# Mutational analysis of a nanobody designed against a sigma-70 region 2 protein

The target is the RNA polymerase sigma-70 region 2 domain-containing protein of Ruminococcus gnavus.

Target sequence: MMSKDTDDIKLIKKAIRGNSTAYGYLIEKHRTYLYKMAFLYTKNEQDALDVVGDTVLKGYLQIKTRLCFRHGLHEC

Starting nanobody, numbered sequentially along the chain: EVQLVESGGGLVQAGGSLRLSCVASGITLSGNLLAWYRQPPGNERDWVATILIGFTSYADSVKGRFTVSRDNAKNTLYLQMNSLEPEDTATYYCWDEDNRIWGQGTLVTVSS

All structures and changes in binding described here are computational predictions, and none has been checked by experiment.

(1) The first mutant introduces Gly54→Gln, Ser57→Val and Glu97→Gln into the nanobody and is strongly disfavored by the calculation. Originally, these positions provide a backbone hydrogen bond to target Arg31, a hydrogen bond to target Asp54 and a salt bridge to target Lys64, respectively. Valine lacks the hydroxyl and glutamine the charge, but no reliable complex emerges to show which change matters. The starting design remains the parent sequence.

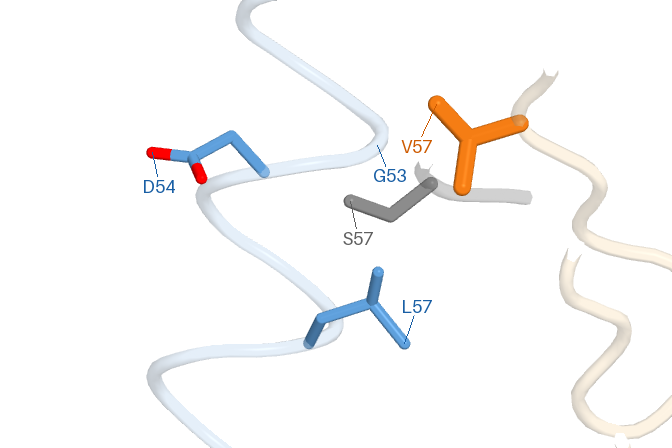
Binder Ser57→Val beside target Gly53, Asp54 and Leu57, with the old side chain gray, the new one orange and target residues blue. Dashes in these pictures mark polar contacts in a single prediction; the text goes by what most predictions agree on, which may be fewer bonds.

(2) Asn32→Leu, Ile53→Tyr and Arg100→Tyr together are expected to enhance affinity. Binder Tyr53 keeps the isoleucine's contacts with target Gly24 and Tyr25, extends to Thr21 and Glu28, and hydrogen-bonds to the Thr21 backbone. Binder Tyr100 meets target Leu73, whereas Leu32 has no lasting partner. Binder Leu33 and Trp47 gain contact with target Lys64 and Lys58, and the broader packing may outweigh the lost salt bridge from binder Glu97. This mutant becomes the parent sequence.

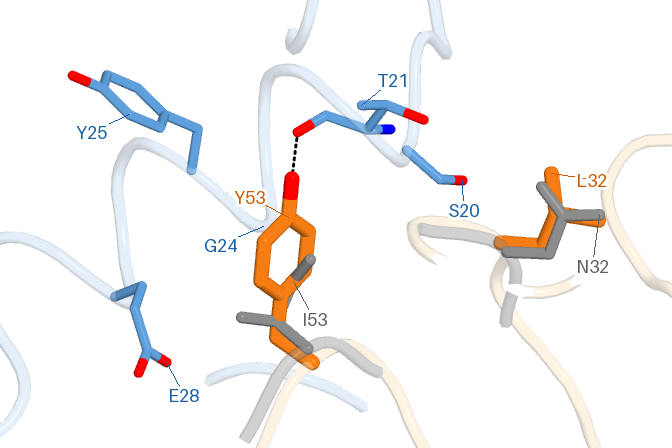
Binder Ile53→Tyr and Asn32→Leu with target Ser20, Thr21, Gly24, Tyr25 and Glu28.

(3) Combining Tyr53→Arg with Tyr100→Arg is predicted to be very harmful. Binder Arg53 forms a salt bridge with target Glu28 but gives up Thr21, and binder Arg100 releases target Leu73. Binder Glu97 recovers its salt bridge, while the new packing against both target lysines disappears. The added charge pairs appear to be poor compensation.

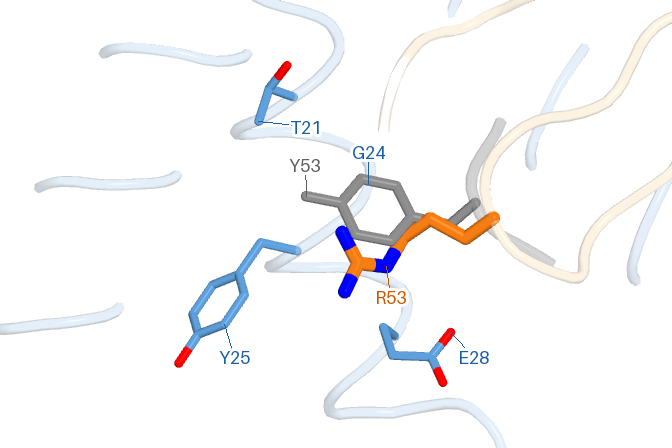
Binder Tyr53→Arg near target Thr21, Gly24, Tyr25 and Glu28.

(4) The mutant carrying Gly31→Tyr and Leu33→Val is inferior by the score. The backbone hydrogen bond from binder position 31 moves from target Thr21 to Ser20. Binder Val33 lies against target Tyr60, whereas leucine reaches Leu61 and Lys64. Either the shorter side chain or the bulk replacing glycine could unsettle the fit of CDR1.

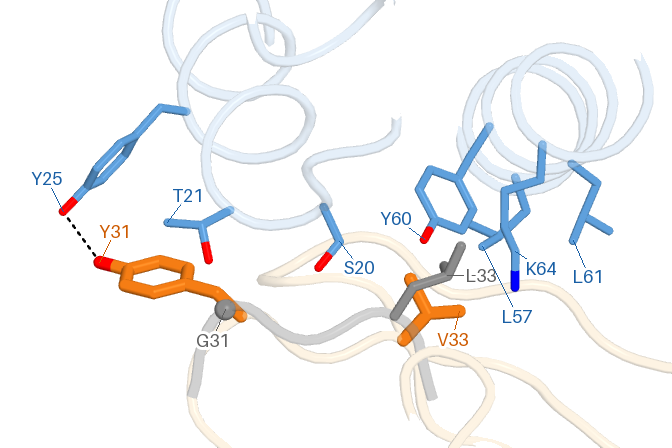
Binder Leu33→Val and Gly31→Tyr with target Ser20, Thr21, Tyr60, Leu61 and Lys64.

(5) Phe55→Gln, Ser57→Arg and Glu97→Asp are expected to reduce affinity sharply. In the parent sequence, binder Phe55 sits among target Ile27, Leu34, Val52, Val56 and Leu57, and also touches Glu28 and Arg31. A polar amide probably suits this largely hydrophobic patch poorly, although the mutant cannot be placed with confidence and the other mutations may contribute.

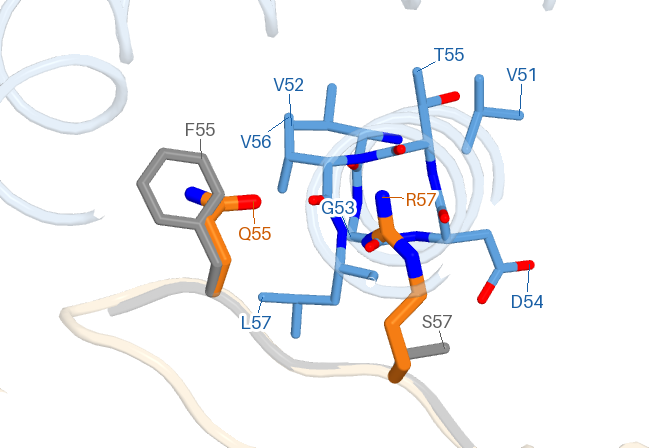
Binder Phe55→Gln and Ser57→Arg, overlaid on the parent pose, near target Val52, Asp54, Val56 and Leu57.

(6) The calculation strongly disfavors Tyr53→Arg with Ser57→Arg and Tyr100→Gly. The two arginines pair with target Glu28 and Asp54, but binder Lys63 loses its own bridge to that aspartate, and binder Arg57 approaches the positive charge of target Lys58. The tyrosine contacts with target Thr21 and Leu73 also vanish. Repulsion and lost packing plausibly cost more than the new bridges return.

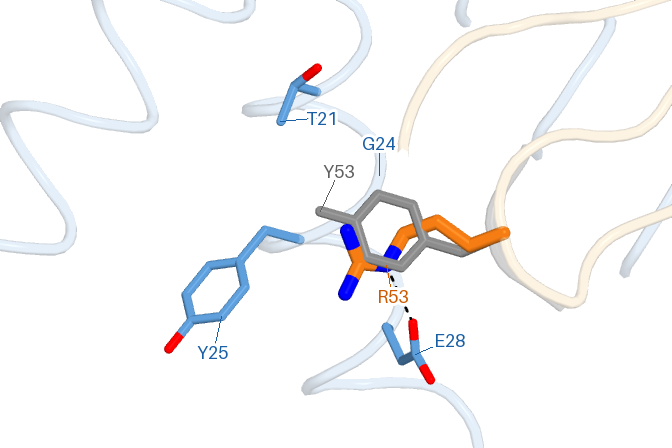
Binder Tyr53→Arg alongside target Thr21, Gly24, Tyr25 and Glu28.

(7) With Phe55→Ile and Asp98→Asn, the nanobody is far inferior by the score. No dependable binding mode is found. Isoleucine is hydrophobic but may not span the patch that the ring covers. Asparagine, meanwhile, cannot reproduce the salt bridge from binder Asp98 to target Lys64, so either seemingly mild mutation could be responsible.

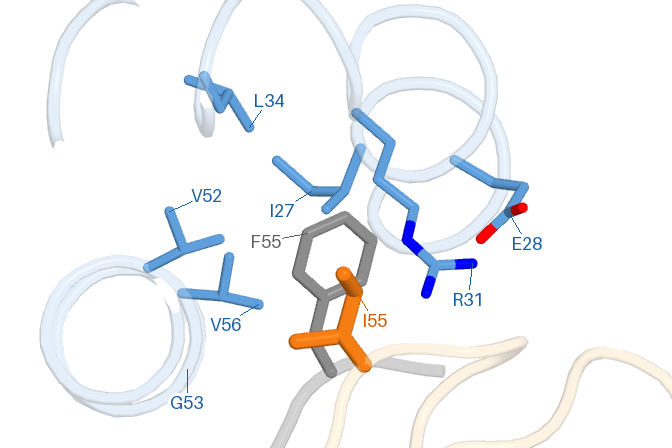
Binder Phe55→Ile among target Ile27, Arg31, Leu34, Val52 and Val56.

(8) Gly31→Leu paired with Tyr100→Arg is predicted to be harmful. Binder Leu31 retains the backbone hydrogen bond to target Thr21 and adds packing there, but binder Tyr53 loses its bond to the same threonine, perhaps through crowding. Binder Arg100 leaves target Leu73 and only grazes Glu75 and Cys76.

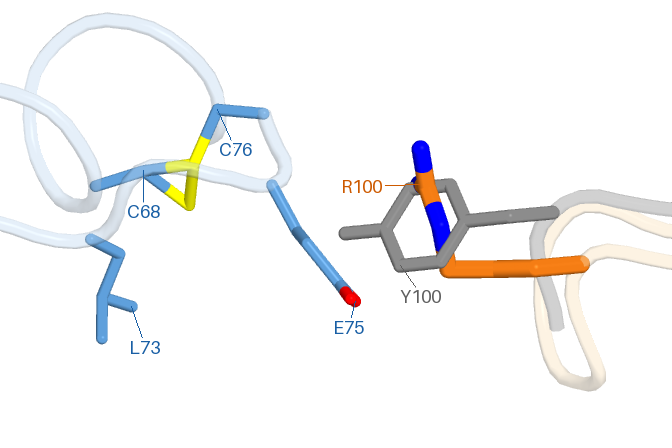
Binder Tyr100→Arg near target Cys68, Leu73, Glu75 and Cys76.

(9) Introducing Leu52→Tyr and Thr56→Trp is expected to reduce affinity. Binder Leu52 rests against target Ser20, Tyr23, Gly24 and Leu57; its replacement hydrogen-bonds to the Ser20 and Gly24 backbones and reaches Ile27 and Tyr60. Binder position 56 stays peripheral. However, binder Gly31, Leu33 and Trp47 each lose an interaction, suggesting that the larger ring is accommodated at its neighbors' expense.

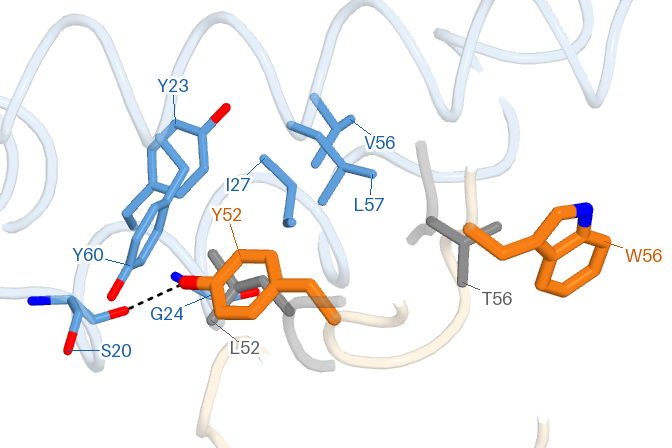
Binder Leu52→Tyr and Thr56→Trp with target Ser20, Tyr23, Gly24, Leu57 and Tyr60.

(10) Ser57→Arg, Glu97→Asp and Tyr100→Glu yield a mutant heavily disfavored by the calculation. The nanobody shifts on the target. Binder Arg57 pairs with target Asp54, both new acidic residues pair with target Arg66, and binder Asp97 also engages target Arg70. The earlier holds of binder Gly31, Leu33 and Trp47 on target Thr21, Lys64 and Lys58 are lost, so the new salt bridges seem to belong to a poorer arrangement.

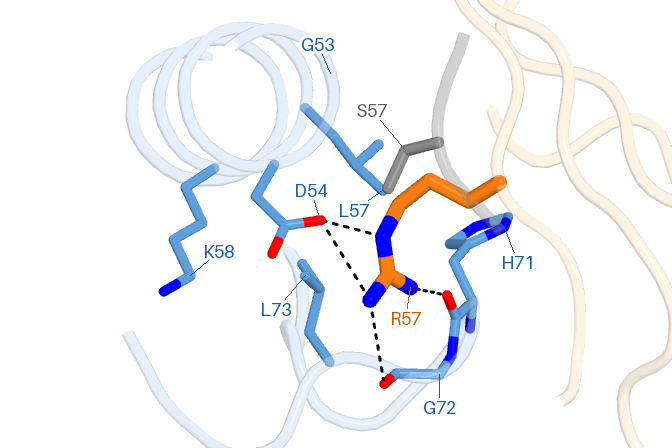
Binder Ser57→Arg with target Asp54, Leu57, His71, Gly72 and Leu73.

(11) Tyr58→Arg with Tyr100→Ser is predicted to be harmless, with no clear gain. Binder position 58, previously marginal, acquires a salt bridge to target Asp50, while binder Ser100 no longer contacts target Leu73. The effects may cancel, or both may be small. The parent sequence is still mutant 2.

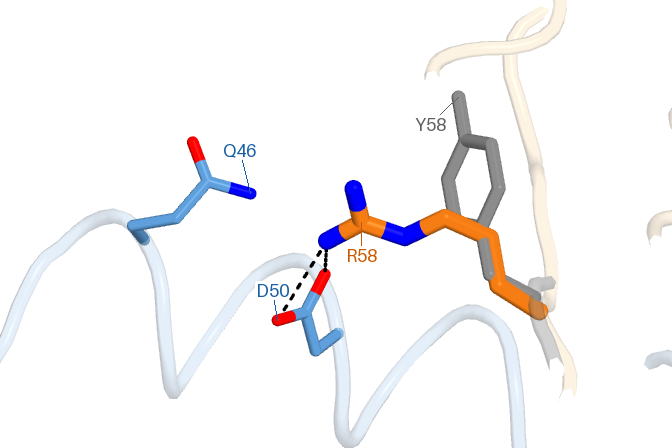
Binder Tyr58→Arg beside target Gln46 and Asp50.

(12) The combination of Thr50→Gln, Leu52→Thr and Tyr58→Leu is much inferior by the score. In the parent sequence, binder Thr50 and Leu52 both lean on target Leu57, and the binder leucine also reaches the helix bearing target Tyr23. A smaller, more polar threonine might leave this space underfilled, but the modelled complex is too uncertain to confirm it.

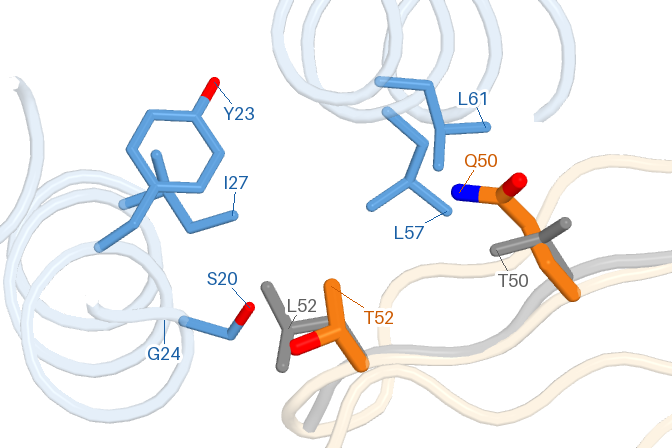
Binder Leu52→Thr and Thr50→Gln, overlaid on the parent pose, near target Tyr23, Gly24, Leu57 and Leu61.

(13) Tyr58→Asn together with Glu97→Gln is predicted to be helpful. Binder Asn58, like the tyrosine, only brushes target Asp54 and Lys58, and binder Gln97 preserves packing against target Leu61 and Lys64. The backbone of binder Gly54 gains a hydrogen bond to target Glu28, but the contacts otherwise explain little. The glutamate makes no salt bridge in mutant 2, which may be why its charge is dispensable. Both mutations enter the parent sequence.

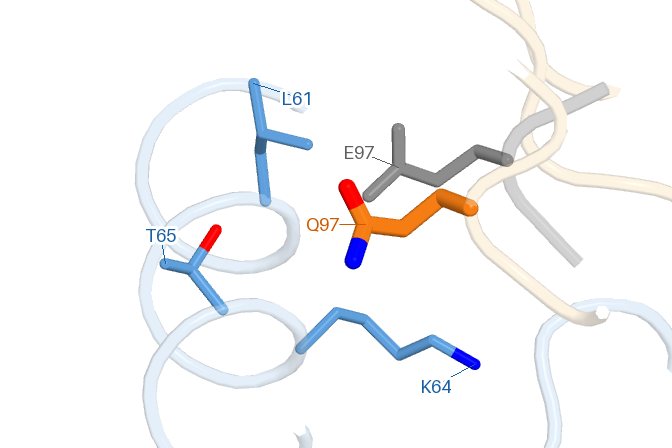
Binder Glu97→Gln beside target Leu61, Lys64 and Thr65.

(14) On this new background, Tyr53→Glu, Gln97→Trp and Asp98→Tyr are expected to reduce affinity greatly. The mutant has no well-defined placement. Judging from the parent sequence, binder Glu53 would face the like charge of target Glu28, while two large rings in CDR3 could crowd target Lys64, which also loses its acidic partner.

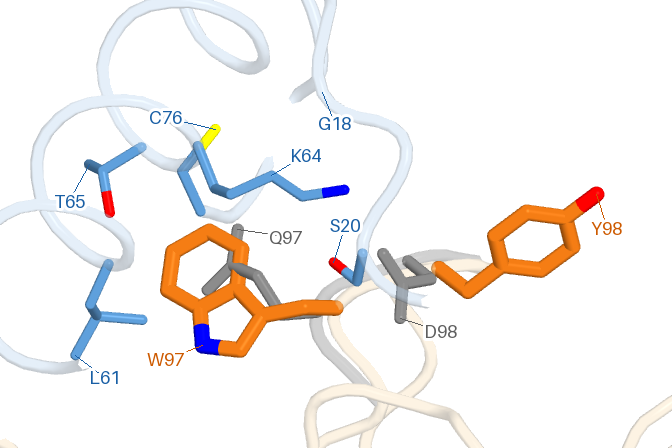
Binder Gln97→Trp and Asp98→Tyr, overlaid on the parent pose, near target Ser20, Leu61 and Lys64.

(15) A mutant bearing Gly31→Ser, Phe55→Asn and Gln97→Thr is strongly disfavored by the calculation. The replaced residues contact target Thr21, the hydrophobic patch, and target Leu61 and Lys64, respectively, and the new contacts cannot be assigned reliably. Exchanging the ring for a small amide is a plausible cause, consistent with mutant 5.

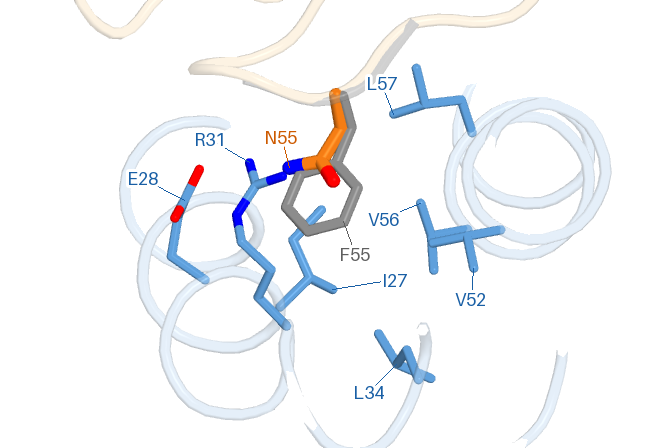
Binder Phe55→Asn, overlaid on the parent pose, among target Ile27, Val52, Val56 and Leu57.

(16) Phe55→Glu and Gln97→Phe are jointly predicted to be very harmful. No credible complex results. In the parent geometry, binder Glu55 would put a charge among nonpolar side chains and near target Glu28, which is probably costly. Any effect of binder Phe97 beside target Leu61 and Lys64 cannot be separated from this.

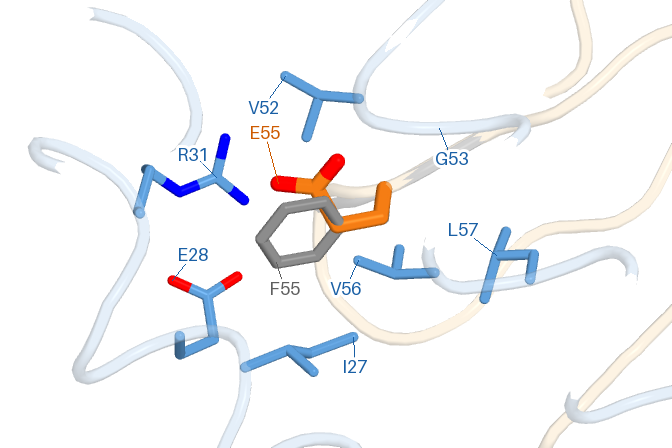
Binder Phe55→Glu, overlaid on the parent pose, near target Ile27, Glu28, Arg31 and Val56.

(17) Leu33→Arg with Phe55→Tyr is far inferior by the score. The binding geometry is unresolved. Binder Leu33 normally touches target Tyr60, Leu61 and Lys64, where arginine could meet repulsion from the lysine. Tyrosine preserves the ring at binder position 55 but brings a hydroxyl to a mostly nonpolar site; whether that alone is tolerated remains unknown.

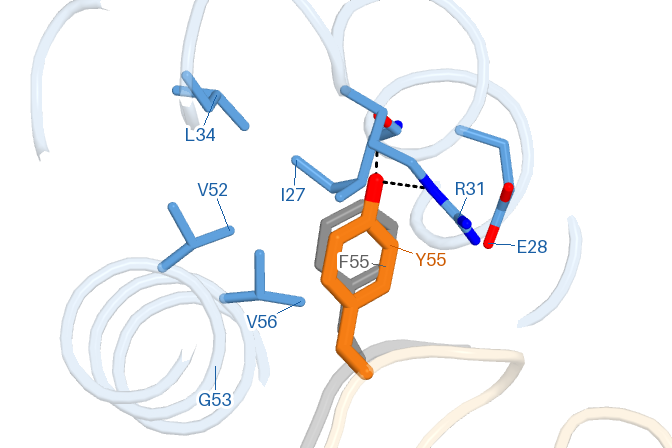
Binder Phe55→Tyr among target Ile27, Arg31, Leu34, Val52 and Val56.

(18) For Tyr53→His, Phe55→Glu and Asp98→Gly, a large reduction in affinity is expected. These mutations remove the hydroxyl near target Thr21, the ring on the hydrophobic patch, and the carboxylate serving target Ser20 and Lys64. Disturbing all three sites may explain why no convincing pose is obtained.

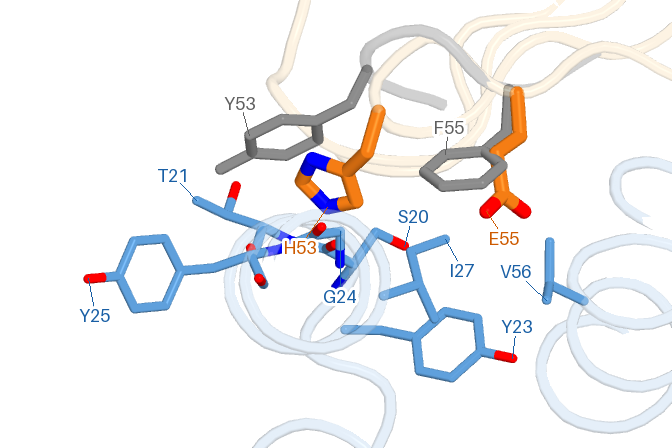
Binder Phe55→Glu and Tyr53→His, overlaid on the parent pose, with target Thr21, Gly24, Ile27 and Val56.

(19) Leu33→Asp plus Gly54→Tyr is heavily disfavored by the calculation. Aspartate is probably a poor partner for target Tyr60 and Leu61, and a bulky residue in place of glycine may distort the CDR2 backbone that bonds to target Glu28. Both inferences rest on the parent sequence, since the mutant's orientation is uncertain, and neither mutation is retained.

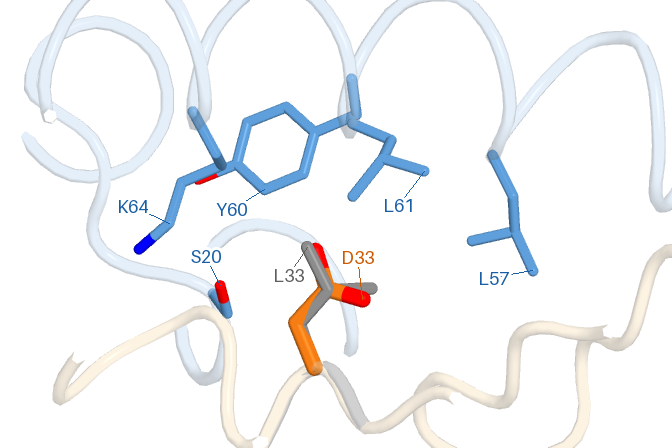
Binder Leu33→Asp, overlaid on the parent pose, near target Leu57, Tyr60, Leu61 and Lys64.

The best design overall is mutant 13, which carries Asn32→Leu, Ile53→Tyr, Tyr58→Asn, Glu97→Gln and Arg100→Tyr. It is far superior to the starting nanobody by the score, and its interface is predicted with moderate confidence.

Final sequence: EVQLVESGGGLVQAGGSLRLSCVASGITLSGLLLAWYRQPPGNERDWVATILYGFTSNADSVKGRFTVSRDNAKNTLYLQMNSLEPEDTATYYCWDQDNYIWGQGTLVTVSS

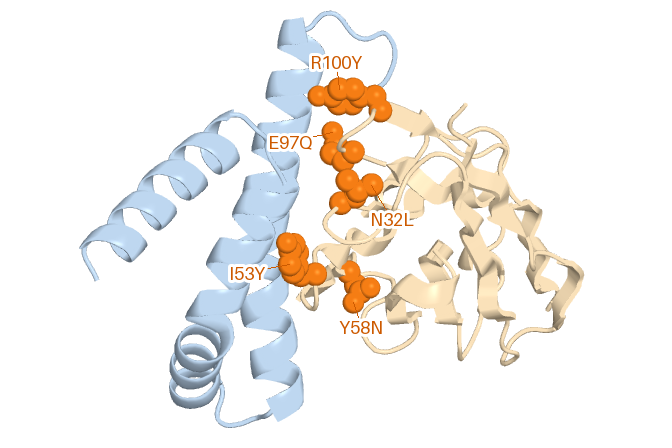
The final complex, with the target pale blue, the binder pale orange and side chains that differ from the start as orange spheres.

Because every mutant combines mutations, preferences at individual positions are inferences. The predictions favor a binder whose CDR2 covers the nonpolar faces of the target helices. This calls for phenylalanine at binder position 55, against target Ile27, Val52, Val56 and Leu57; leucine at 52, against target Tyr23 and Leu57; and tyrosine at 53, combining packing with a hydrogen bond to target Thr21. Binder Leu33 and Trp47 extend this surface around target Leu61.

Around that core, the predictions favor glycine at binder positions 31 and 54 for backbone hydrogen bonds, binder Ser57 and Lys63 facing target Asp54, and binder Asp98 linking target Ser20 and Lys64. Neutral glutamine suits binder position 97. Binder Tyr100 adds packing against target Cys68 and Leu73, although positions 58 and 100 appear more tolerant of change.

The predictions disfavor combinations that replace binder Phe55, resize Leu52, shorten Leu33, enlarge either glycine, neutralize Asp98, or place a charge at positions 33, 53 or 57. They also disfavor salt bridges gained at the expense of established packing.